# A minibinder for a Trichinella HTH OST-type domain-containing protein

The target, an HTH OST-type domain-containing protein from Trichinella: MHIYHSNPRSHNPLHQRVYAVLKSFPSGATEPEFISEFKLHIRYDVPFKSYGFASLKDFIASAPNLYEIKW

The starting design: SLEAYMNRLFGNGPGVRLRVRRPAPFGRLEREEARAIAEALADHRRAMRAARSQAERERVFDEHIRRIYAIDDEFDRRRRAQ

Predicted starting complex, target first:
């Protein structure tokens, strides 16, 4: 398996969509804010379970090169 | 740990923020990038309001994704050139 470049973006289609939506929140989004905004873009829920994740937070945490979680 | 416990209880709550990981700061270039993103989002919202089918909405979203990534590439190049 080739290691991805240090490019902050992923070729994963779900990451591409999540990244683009989240980029629109310069100060970040709470999970409810993100879910609401994602539905406005394409009218259905973030399909993280189809990609093998139990929650949106788990999906976000799986790519620390793309995202961060702040308290 | 207490932090892990609090994260399990409140990790998806209103106080926890998700965001794109950012390069180090700042200044004029960051403001220019924010403006470009705001403009792209405004254009995207107009296009989404005009979309008349689910296939059209998906195409509009794919275009927005491409535009966001193009903005990232442009500003990455500009940051490296400084």
């Amino acid at each position: 398996m080739h290691i991805y470049h240090s490019n902050p973006r992923s070729h994963n289609p779900l990451h591409q969509r999540v990244y683009a939506v989240l980029k629109s929140f310069p100060s970040g989004a709470t999970e409810p804010e993100f879910i609401s905004e994602f539905k406005l873009h394409i009218r259905y829920d973030v399909p993280f379970k189809s990609y093998g994740f139990a929650s949106l937070k788990d999906f976000i945490a799986s790519a620390p090169n793309l995202y961060e979680i702040k308290w | 740990s207490l932090e892990a416990y609090m994260n399990r209880l409140f990790g998806n709550g209103p106080g926890v923020r998700l965001r794109v990981r950012r390069p180090a700061p700042f200044g004029r270039l960051e403001r220019e990038e924010a403006r470009a993103i705001a403009e792209a989002l405004a254009d995207h919202r107009r296009a989404m309001r005009a979309a008349r089918s689910q296939a059209e909405r998906e195409r509009v979203f794919d275009e927005h994704i491409r535009r966001i990534y193009a903005i990232d590439d442009e500003f990455d190049r500009r940051r490296r050139a400084q």

Every structure and outcome here came from a computer prediction, and none was measured at the bench.

## The loop after the strand and the third helix

We began with R21K and I65T in the binder, and computed binding went up. Lysine kept arginine's backbone hydrogen bonds with target P64 and L66 and lay along N65 through E68, though the salt bridge to E68 disappeared. The smaller T65, in the third helix, let go of target R17, which paired with binder E58. This design became the reference.

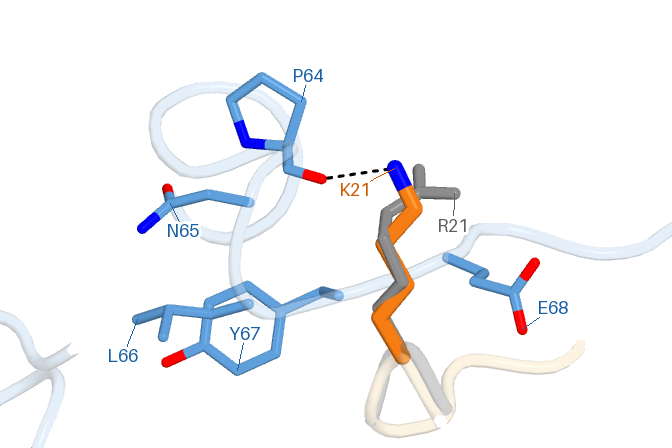
R21K beside target P64 through E68, with the old side chain gray, the new one orange and target residues blue. The close-ups each come from a single predicted structure, whose polar contacts are dashed; the description keeps to bonds found in a majority of the models.

The second step, I37A with Y69F, brought another predicted gain. Alanine, in the second helix, still touched target K23. Phenylalanine kept tyrosine's contacts with target R9, Q16 and Y19 and added P8, so this patch may prefer a ring without a hydroxyl. Both changes joined the reference, though their contributions could not be separated.

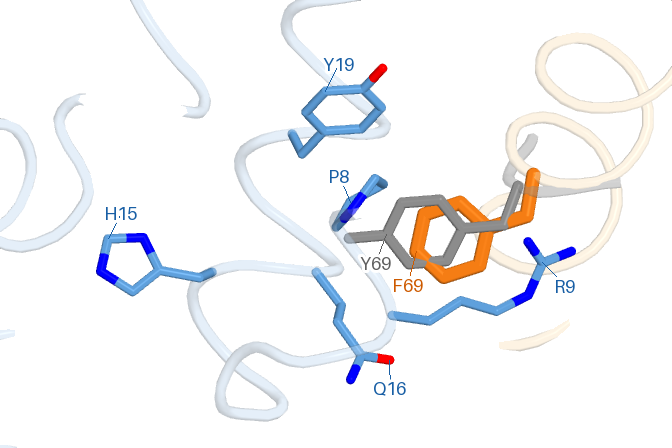
Y69F among target P8, R9, Q16 and Y19.

Next came R57L, E58Q and A70L, and computed binding fell sharply. Binder E58 had formed a salt bridge with target R17 and touched I42 and Y44; neutral glutamine kept only a hydrogen bond to R17. L57 lost touch with target R43, while position 70 stayed peripheral. The missing charge pair was a plausible cause.

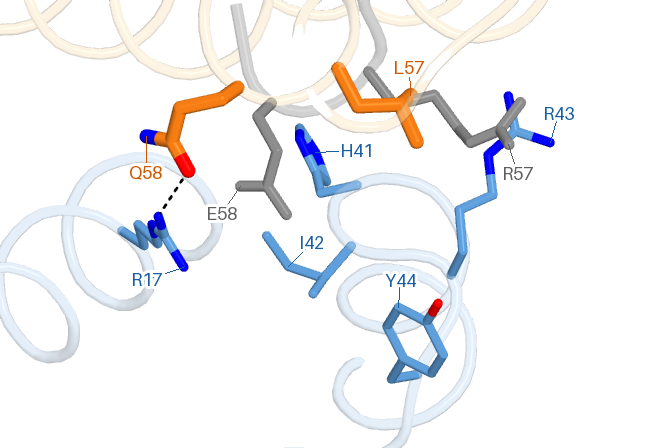
E58Q and R57L near target R17, I42, R43 and Y44.

K21L, R57L and H64N together were expected to reduce affinity. Leucine followed much the same surface as lysine but could not donate a side-chain hydrogen bond to the backbone of target P64. N64 gave up histidine's hydrogen bond and packing with target A20. L57 still met target R43, so the two lost bonds seemed likelier explanations.

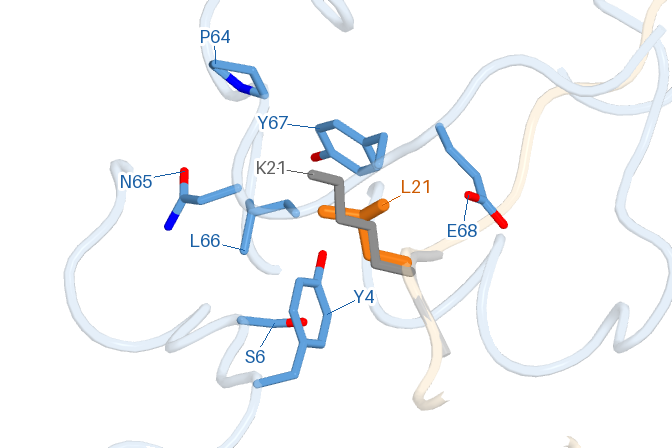
K21L alongside target Y4 and P64 through E68.

With R22V and F69D, we saw a predicted loss. Loop position 22 hardly reached the target either way. D69 exchanged the ring's broad contact for a salt bridge with target R9, while binder D73 lost its own bridge to that arginine. A charge apparently made a poor substitute for aromatic surface.

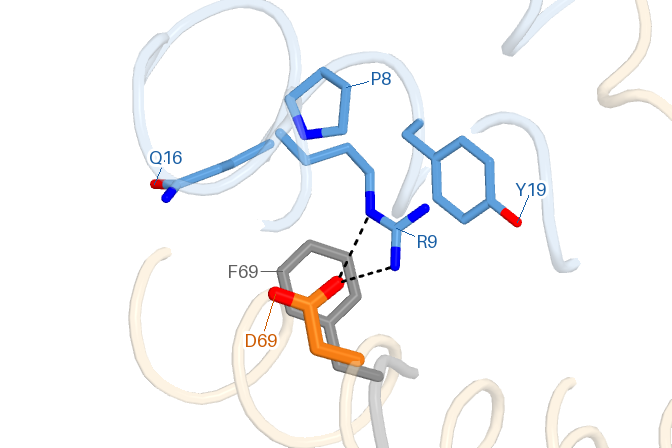
F69D facing target P8, R9, Q16 and Y19.

## The strand and the helical face

The next step combined R17Q and R57D, and computed binding was about unchanged. On the binder's strand, Q17 kept the backbone pairing with target K70 but lost arginine's contacts with G28 through T30. D57 turned a like-charge encounter with target R43 into a salt bridge. The effects may have canceled, and the reference stayed.

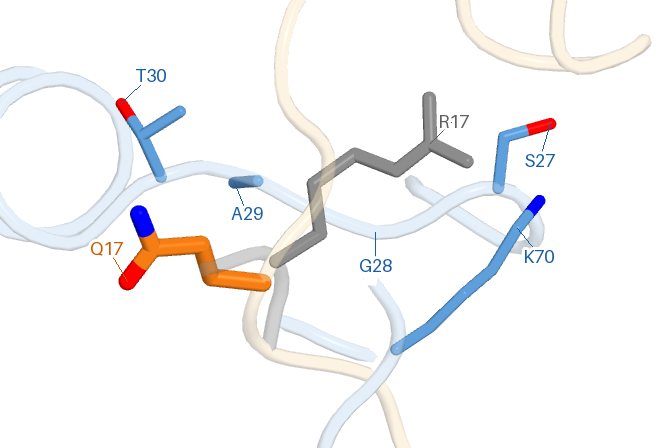
R17Q near target G28, A29, T30 and K70.

R19Q with A37V sent computed binding down. Strand residue Q19 kept its backbone pairing with target E68 but lost the salt bridge, which perhaps mattered more than removing a positive charge beside target K70. The bulkier V37 still touched target K23, while its binder neighbors E33 and A34 lost packing against the target.

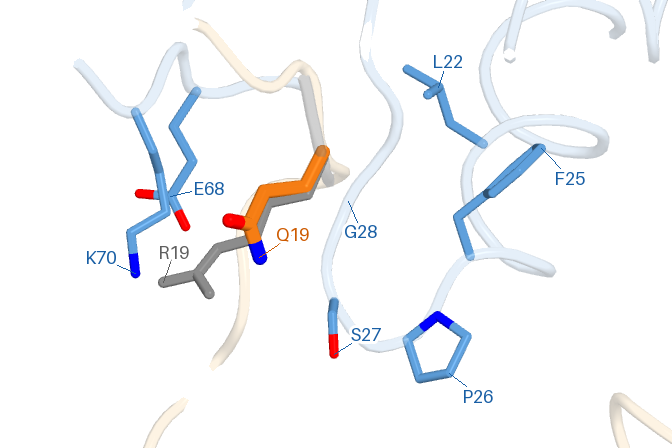
R19Q beside target E68 and K70.

For R45Q, Q54R and F69Y, the predicted loss was large. Binder Q45 held target E37 by a hydrogen bond in place of a salt bridge. R54 touched target Y44 but lost glutamine's bond to the I42 backbone. Restoring tyrosine at 69 cost the contact with target P8, consistent with a preference for phenylalanine, although any of the three could have contributed.

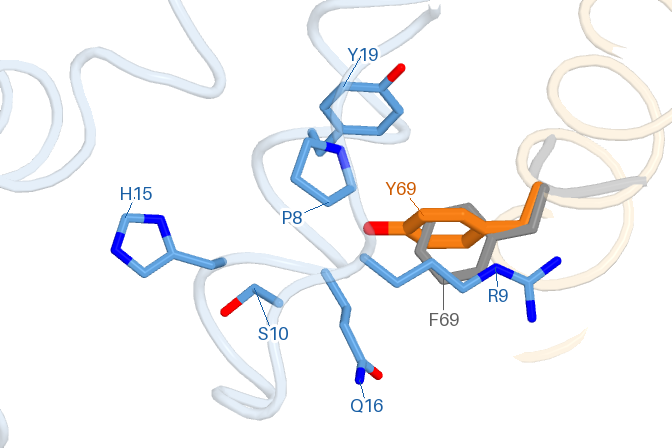
F69Y among target P8, R9, Q16 and Y19.

V20R, A37D and E58Q were expected to reduce affinity greatly. The model could not place this binder reliably, so there were no new contacts to read. Strand residue V20 had nestled against target Y19, L22 and K23, probably an awkward spot for a long, charged arginine. The other changes put a charge at 37 and again removed the acid facing target R17.

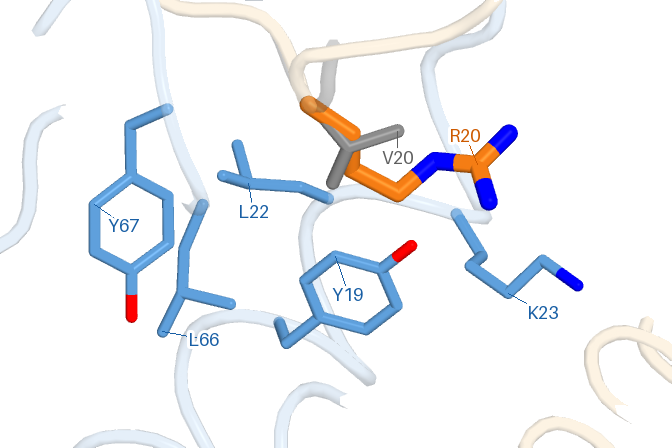
V20R with target Y19, L22 and K23.

## Around the target's R9

We then came to D73K and D76N, and computed binding dropped steeply. Binder D73, in the third helix, had paired with target R9, whereas D76 only grazed target H5. Neither replacement held a lasting contact. Lysine put a positive charge where arginine had found an acidic partner, a likely source of the loss.

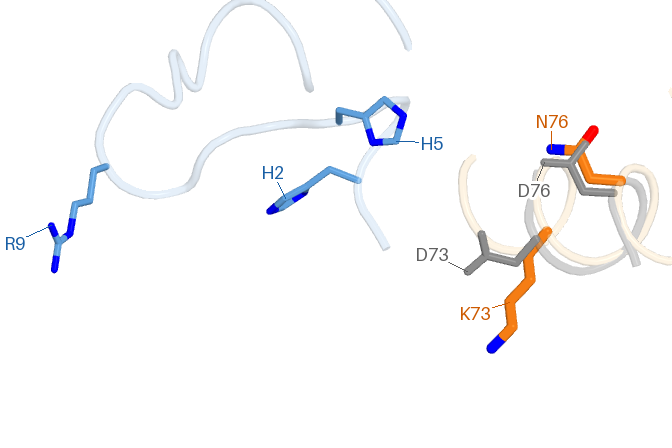
D76N and D73K near target H2, H5 and R9.

R17M with D73E also gave a large predicted loss. Binder M17 retained the backbone pairing and its contacts with target G28 and A29, but not T30. E73 preserved the negative charge yet failed to pair with target R9. Since an earlier design had tolerated glutamine at 17, I suspect that aspartate's shorter reach mattered at 73.

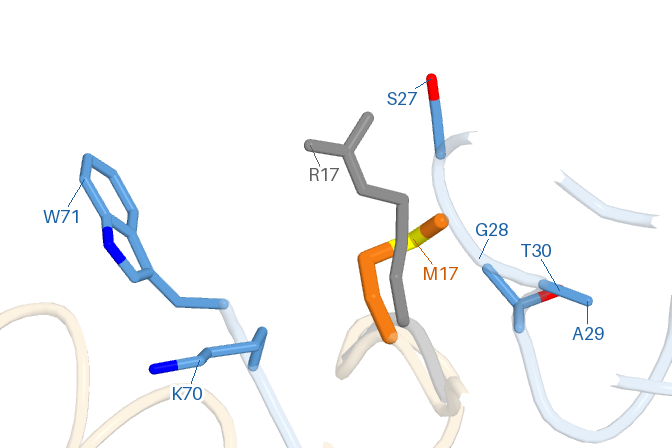
R17M near target G28, A29, T30 and K70.

## The first helix, the loops and the rim

G13Y, F26L and Q54R were expected to enhance affinity. In the loop before the binder's strand, Y13 reached target W71, offering an aromatic surface where glycine had no side chain. First-helix residues A4 and N7 also gained contacts with target I60, A61 and P64. Neither L26 nor R54 engaged the target consistently, so tyrosine was the likeliest contributor. All three entered the reference.

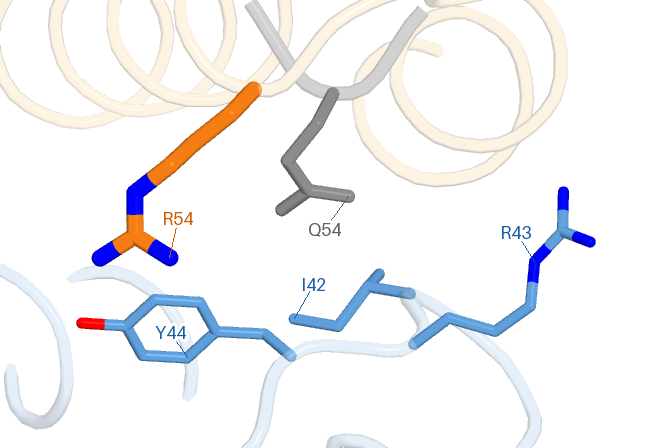
Q54R near target I42, R43 and Y44.

After P23Y and D72M, computed binding went down. Loop residue Y23 made new contacts along the target's N-terminal segment. M72 lay against target Y19 and K23 but lacked aspartate's hydrogen bond and salt bridge to them, and binder K21 lost its bond to target P64. The added packing apparently did not repay those polar interactions.

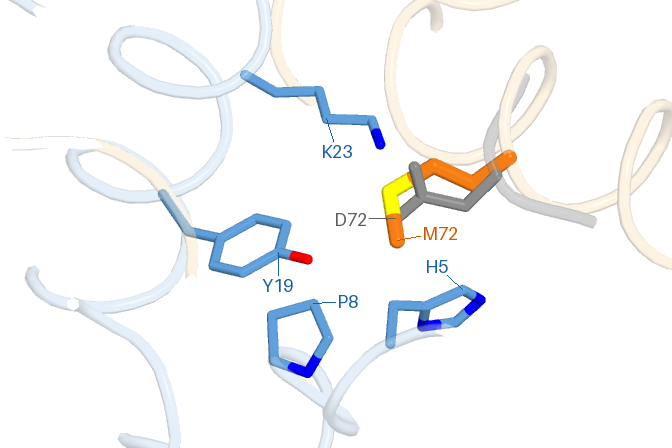
D72M among target H5, P8, Y19 and K23.

Y13V and R49D produced a heavy predicted loss. Valine only brushed target W71, and the first helix lost its recently gained contacts. In the second helix, D49 could not replace arginine's hydrogen bond to the backbone of target H41. Either change might have loosened the interface.

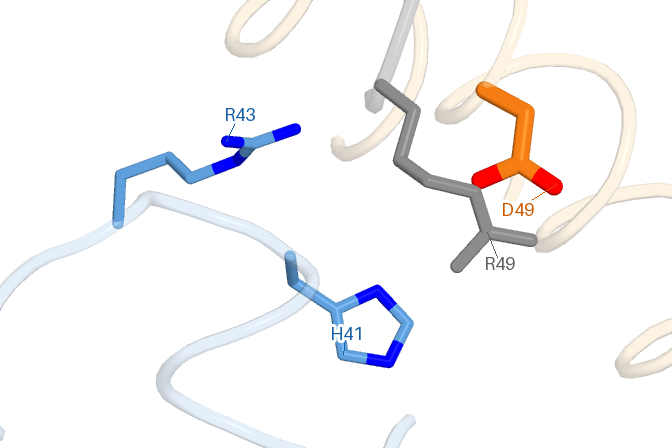
R49D near target H41 and R43.

Computed binding also went far down with A4M and F61Q. Binder A4 had fitted against target A61 and P64, and the larger methionine kept neither contact. The ring of binder F61 had rested among target R17, V21, I42 and Y44, while glutamine managed only a hydrogen bond to R17. Both sites probably depended on a close nonpolar fit.

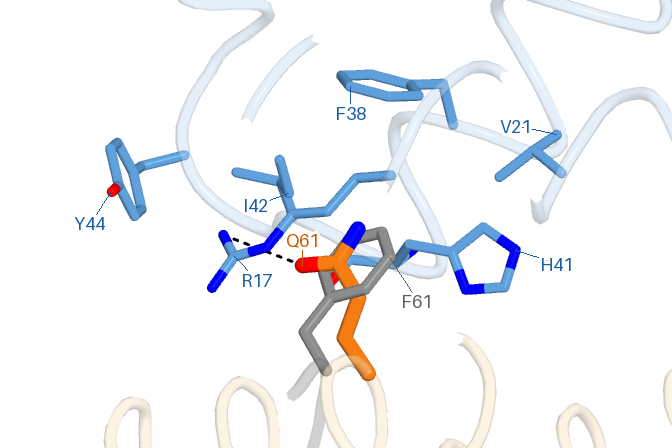
F61Q among target R17, V21, I42 and Y44.

F10Y with A38K was expected to reduce affinity. Loop residue F10 had touched target T30, E31 and F34; tyrosine hydrogen-bonded to the E31 backbone but left the other two, and first-helix contacts slipped again. Position 38 merely skimmed target S24 in both forms, which cast suspicion on the added hydroxyl.

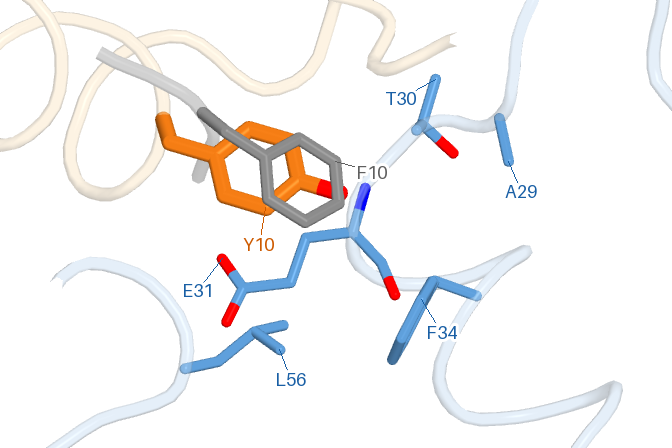
F10Y near target T30, E31 and F34.

## The whole interface

The best design came from step twelve and carried G13Y, R21K, F26L, I37A, Q54R, I65T and Y69F. Its interface was modelled with confidence, and its predicted gain over the start was large.

Its sequence: SLEAYMNRLFGNYPGVRLRVKRPAPLGRLEREEARAAAEALADHRRAMRAARSRAERERVFDEHTRRIFAIDDEFDRRRRAQ

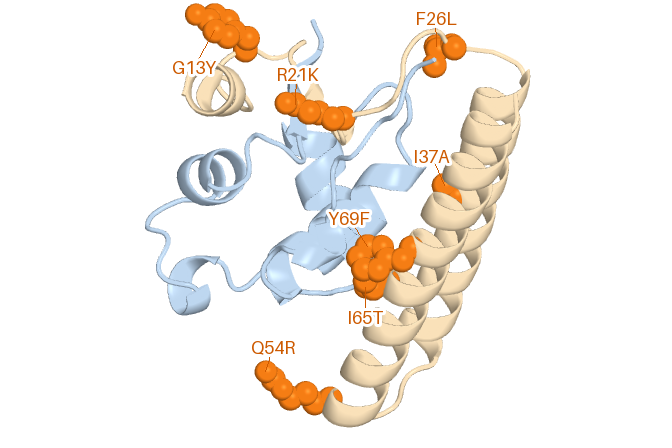
The final complex, with the target pale blue, the binder pale orange and the side chains that differ from the start as orange spheres.

So what did this target want? With the caution that changes always came in groups, the predictions favored a binder strand paired with target A29, E68 and K70, carrying nonpolar L18 and V20 and a positive R19 opposite target E68. Lysine suited binder position 21, beside the target's P64 backbone.

They favored aromatic binder side chains at four sites: F10 against target F34, Y13 against W71, F61 against V21 and I42, and F69 against P8 and Y19. Small residues suited binder positions 4, 37 and 65.

They also favored matched charges, with binder E58 facing target R17, D72 facing K23, D73 facing R9, and R45 facing E37, supported by backbone-directed hydrogen bonds from binder R49 and H64. What they argued against was neutralizing those pairs, lengthening or reversing the charge of D73, crowding the small sites, and replacing the binder's interface phenylalanines with more polar side chains.